Antibody Fv variants against a Streptomycetaceae CdiI immunity protein domain-containing protein

Target, the CdiI domain-containing protein: MRGCDVPYHLRFFFEYGVDHTPLWPGPPAAPDVDSPYGSPCELERLPISPAIRAELERLCAWYQSSLDWDYPPDPSPWPAEQWELFGQQADAVLETLRHELGDGWVVMDLRKPS

Starting Fv, with heavy (HC) and light (LC) chains each numbered sequentially: VH: QVQLQESGPGLVKPSETLSLTCTVSGFSVKFFSGHWVRQAPGKGLEWLGVILSKGRTFYNTPFTSRLTISVDTSKNQFSLKLSSVTAADTAVYYCARGLQMTLDHWGQGTLVTVSS VL: EIVLTQSPDFQSVTPKEKVTITCRASQSVSSFLHWYQQKPDQSPKLLIKHASYLESGIPSRFSGSGSGTDFTLTINSLEAEDAATYYCQQSHYRPWTFGQGTKLEIK

All structures and binding outcomes here were computed, and none was measured.

Variant 1. HC S53->P changed a CDR-H2 serine that lay against target G17 and hydrogen-bonded to its backbone. This binder was predicted to bind far more avidly than the start and became the parent sequence. Proline gave up the hydrogen bond but touched both target G17 and V18, so its compact, rigid ring probably suited that loop.

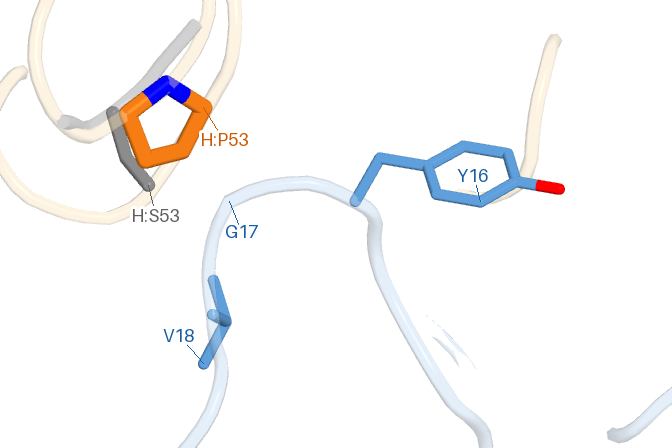
HC S53->P, with the old side chain gray, the new one orange, and target Y16, G17 and V18 blue. These views use one predicted model apiece and draw its polar contacts as dashes; the text follows the consensus of the predictions, so the two can differ.

Variant 2. HC F31->N replaced a CDR-H1 ring resting on target H20, S39 and P40. What it did was reduce predicted binding, so it was dropped. Asparagine reached only target P40, presumably being too small and polar to cover the same surface.

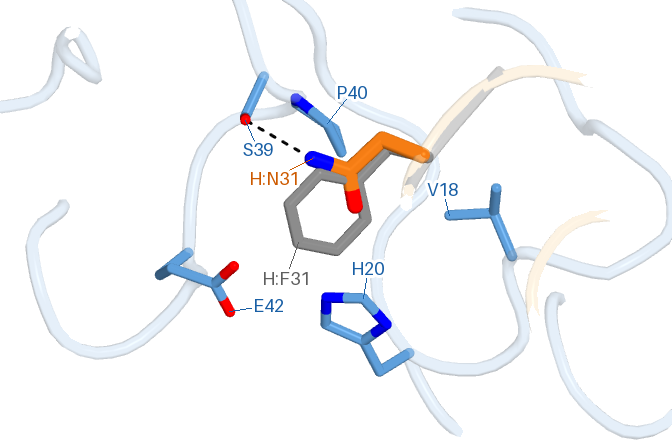
HC F31->N beside target H20, S39 and P40.

Variant 3. HC P53->Q swapped out the proline touching target G17 and V18. With glutamine there, the modelled complex was far weaker, and the parent sequence stood. No reliable pose emerged, but a long, flexible side chain may have fitted poorly where proline had stiffened the loop.

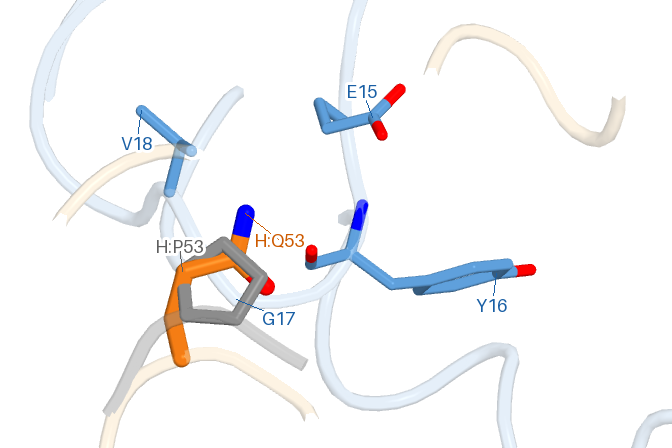
HC P53->Q near target Y16, G17 and V18.

Variant 4. HC F31->E put an acid in place of the ring on target H20, S39 and P40. Introducing it lowered computed binding, so phenylalanine stayed. Glutamate hydrogen-bonded to target S39 and kept P40 but lost H20, while HC P53 lost target V18. Both polar replacements suggested that broad ring contact mattered here.

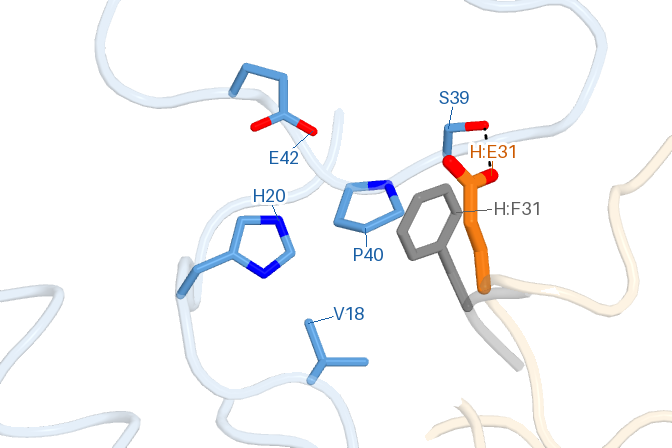
HC F31->E with target V18, H20, S39 and P40.

Variant 5. HC L99->H / LC Y93->F altered a CDR-H3 leucine against target F13 and E15 and a CDR-L3 tyrosine against target P75. This binder was expected to bind far less avidly than the parent sequence and was set aside. It could not be placed with confidence. A more polar residue beside target F13 may have hurt, but neither edit was tested alone.

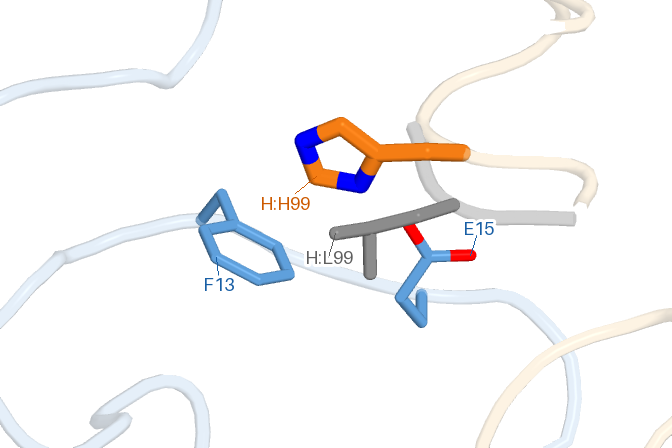
HC L99->H next to target F13 and E15.

Variant 6. HC G26->D / HC L52->H changed a CDR-H1 glycine grazing target Y37 and G38 and a CDR-H2 leucine on target W69. The pair basically left predicted binding as it was and was not kept. Aspartate only brushed target Y37, and histidine still met W69. HC F27 and F31 gained contacts while HC F32 and P53 lost some, perhaps an even trade.

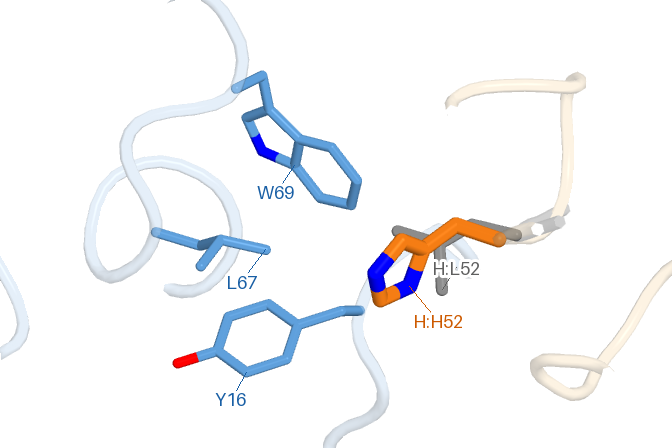
HC L52->H with target Y16, L67 and W69.

Variant 7. LC S31->G removed a CDR-L1 serine hydrogen-bonded to target S114. With glycine, the computed complex was about as tight, and serine was retained. Glycine made no lasting contact, suggesting that this bond to the target's last residue was worth little.

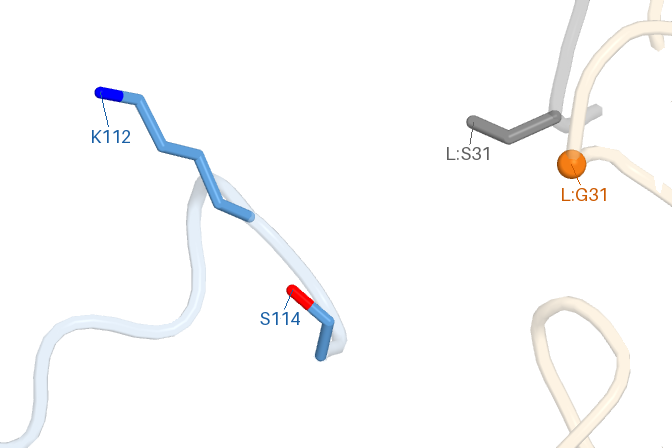
LC S31->G near target K112 and S114.

Variant 8. HC Q100->F replaced a CDR-H3 glutamine that touched target F13, hydrogen-bonded through its own backbone to target E15, and bonded to the backbone of target L110. Introducing phenylalanine sharply lowered predicted binding, and it was discarded. There was no dependable pose, though a side chain unable to hydrogen-bond may have been unsuitable.

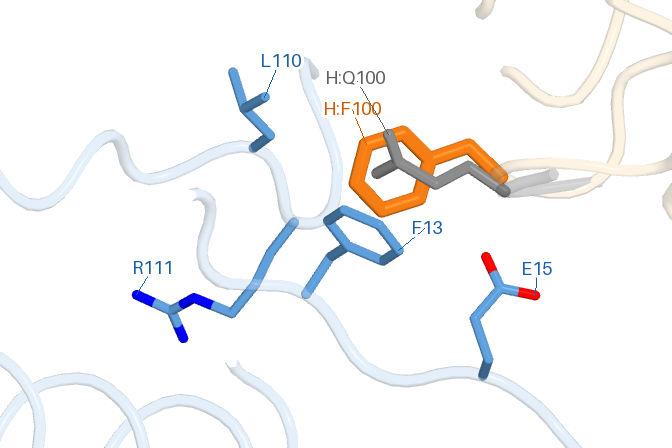
HC Q100->F laid onto the earlier design's pose, with target F13, E15 and L110.

Variant 9. HC P53->Y exchanged the proline on target G17 and V18 for an aromatic residue. This binder was predicted to bind far less avidly than the parent sequence, so proline remained. Its placement was uncertain, but as with glutamine, extra bulk or lost rigidity was a plausible cause.

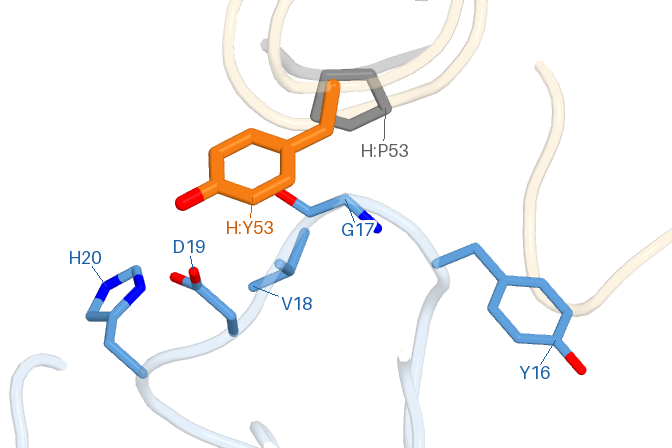
HC P53->Y overlaid on the earlier design's pose, near target G17, V18 and D19.

Variant 10. HC L99->Y / HC Q100->Y changed the leucine on target F13 and E15 and the glutamine contacting target F13, E15 and L110. Together they left modelled binding roughly unchanged and were not adopted. HC Y99 hydrogen-bonded to target R11 and lay against F13 and W24, while HC Y100 preserved glutamine's hydrogen bonds. LC Y93 lost target P75. Rings could apparently fit, at least as this pair, perhaps because tyrosine also offers a hydroxyl.

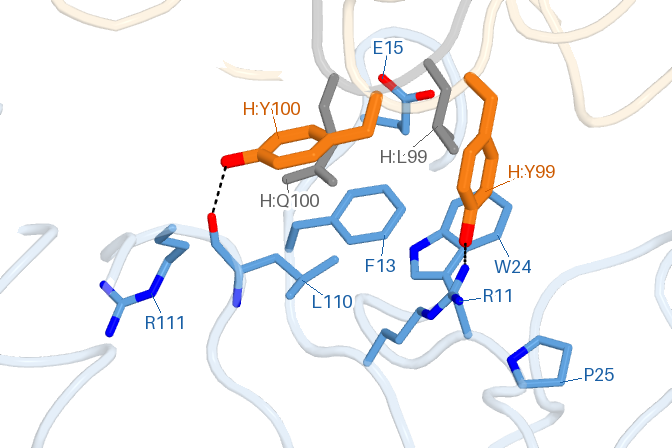
HC L99->Y / HC Q100->Y among target R11, F13, E15, W24 and L110.

Variant 11. HC M101->D replaced a CDR-H3 methionine that had no persistent target contact. With aspartate, the predicted complex was tighter, and this became the parent sequence. HC D101 formed a salt bridge with target K112, which LC H50 now also touched, although LC Y53 lost target P113. Pairing the lysine's charge likely explained the gain.

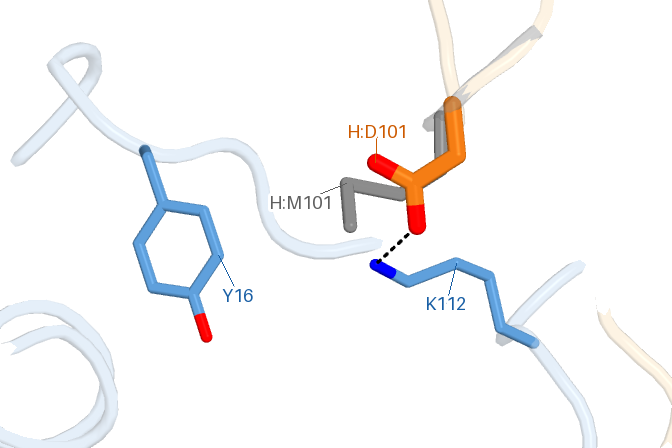
HC M101->D with target Y16 and K112.

Variant 12. LC S30->R lengthened a CDR-L1 residue that skimmed target S114. Introducing it left computed binding about level, and it was not carried forward. Arginine hydrogen-bonded to the target S114 backbone, while HC Q100 traded its bond to target L110 for bonds to F14 and E15. Again, the target's terminus seemed to offer little.

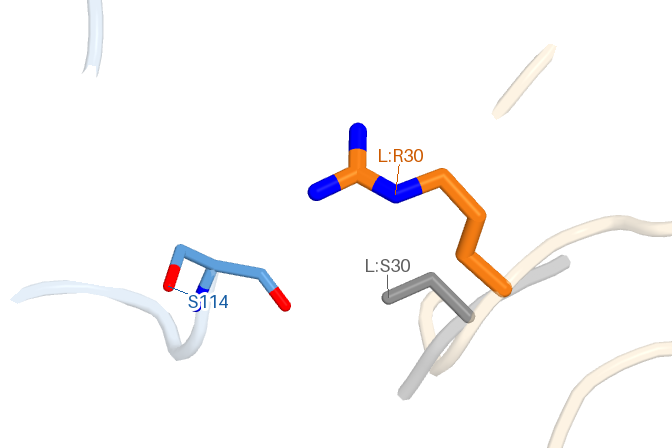
LC S30->R beside target S114.

Variant 13. HC L99->N put an amide in place of the leucine against target F13, E15 and W24. This binder was expected to bind far less avidly than the parent sequence, so leucine stayed. No trustworthy pose was obtained. The target's two aromatic rings probably needed more nonpolar surface, which leucine or tyrosine could supply.

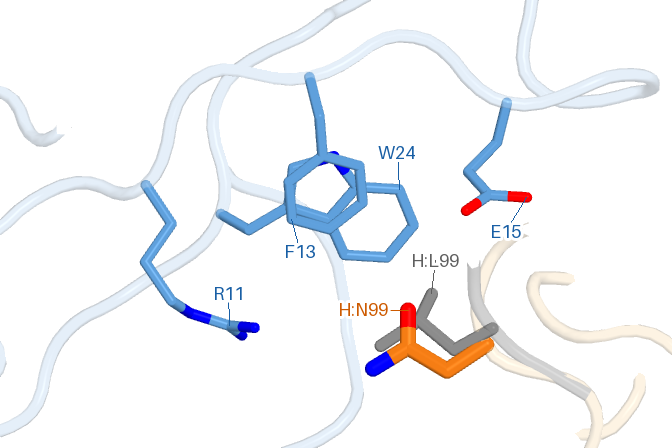
HC L99->N placed on the earlier design's pose, with target F13, E15 and W24.

Variant 14. HC F32->Y / LC P95->L changed a CDR-H1 ring on target W24 and G38 and a CDR-L3 proline without steady contact. What the pair did was boost predicted binding greatly, and both edits entered the parent sequence. Tyrosine kept target W24 and hydrogen-bonded to the G38 backbone, while leucine reached target P73. LC F32 also gained target P113, and LC R94 gained target L67. Either the added hydroxyl or the new nonpolar contact could have helped.

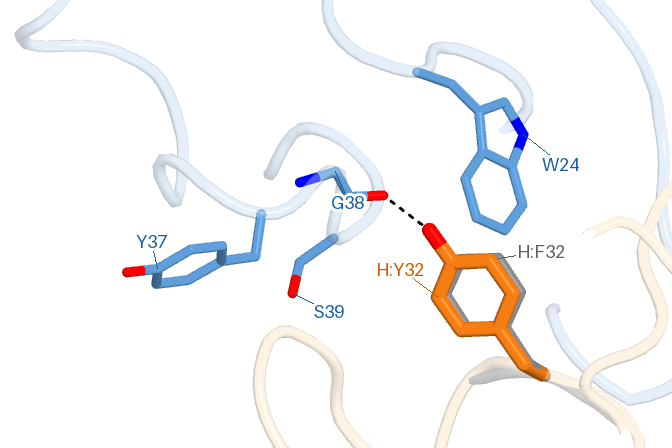
HC F32->Y among target W24, Y37, G38 and S39.

Variant 15. LC L95->A trimmed the leucine touching target P73. With alanine, the modelled complex was weaker, so leucine was kept. Alanine made no stable contact, and HC L99, HC Q100 and LC F32 lost their links to target W24, L110 and P113, respectively. Leucine's reach therefore seemed to matter, though the separate worth of HC Y32 remained unknown.

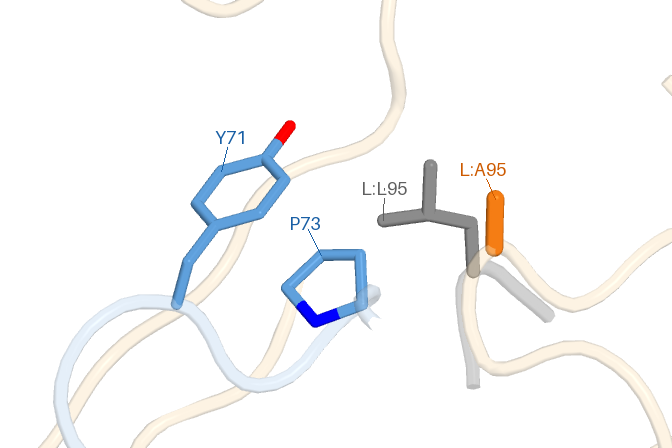
LC L95->A near target Y71 and P73.

The best design was variant 14, carrying HC S53->P / HC M101->D / HC F32->Y / LC P95->L. It had a confidently modelled interface and was predicted to bind far better than the start.

Final sequence: VH: QVQLQESGPGLVKPSETLSLTCTVSGFSVKFYSGHWVRQAPGKGLEWLGVILPKGRTFYNTPFTSRLTISVDTSKNQFSLKLSSVTAADTAVYYCARGLQDTLDHWGQGTLVTVSS VL: EIVLTQSPDFQSVTPKEKVTITCRASQSVSSFLHWYQQKPDQSPKLLIKHASYLESGIPSRFSGSGSGTDFTLTINSLEAEDAATYYCQQSHYRLWTFGQGTKLEIK

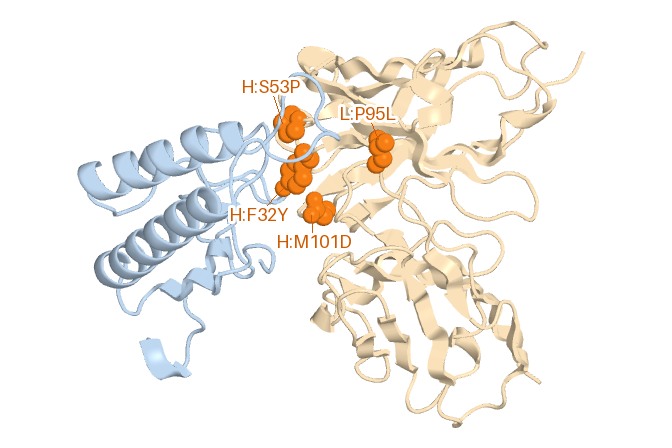
The whole final complex, with the target pale blue, the binder pale orange, and side chains that differ from the start as orange spheres.

Overall, the predictions favored close nonpolar contact with this loop-rich site, supported by a few polar pairings. In CDR-H1 and CDR-H2, that meant phenylalanine at HC 31 over target H20 and P40, a ring at HC 32 on target W24, and proline at HC 53 against target G17 and V18. In CDR-H3, they favored a sizeable, mostly nonpolar residue at HC 99 by target F13 and W24, a side chain able to hydrogen-bond at HC 100, and aspartate at HC 101 facing target K112. Leucine at LC 95 supplied the reach to target P73.

They disfavored asparagine or glutamate at HC 31, larger residues at HC 53, asparagine at HC 99, phenylalanine alone at HC 100, and a shortened LC 95. Adding or removing a hydrogen bond to target S114 made little predicted difference.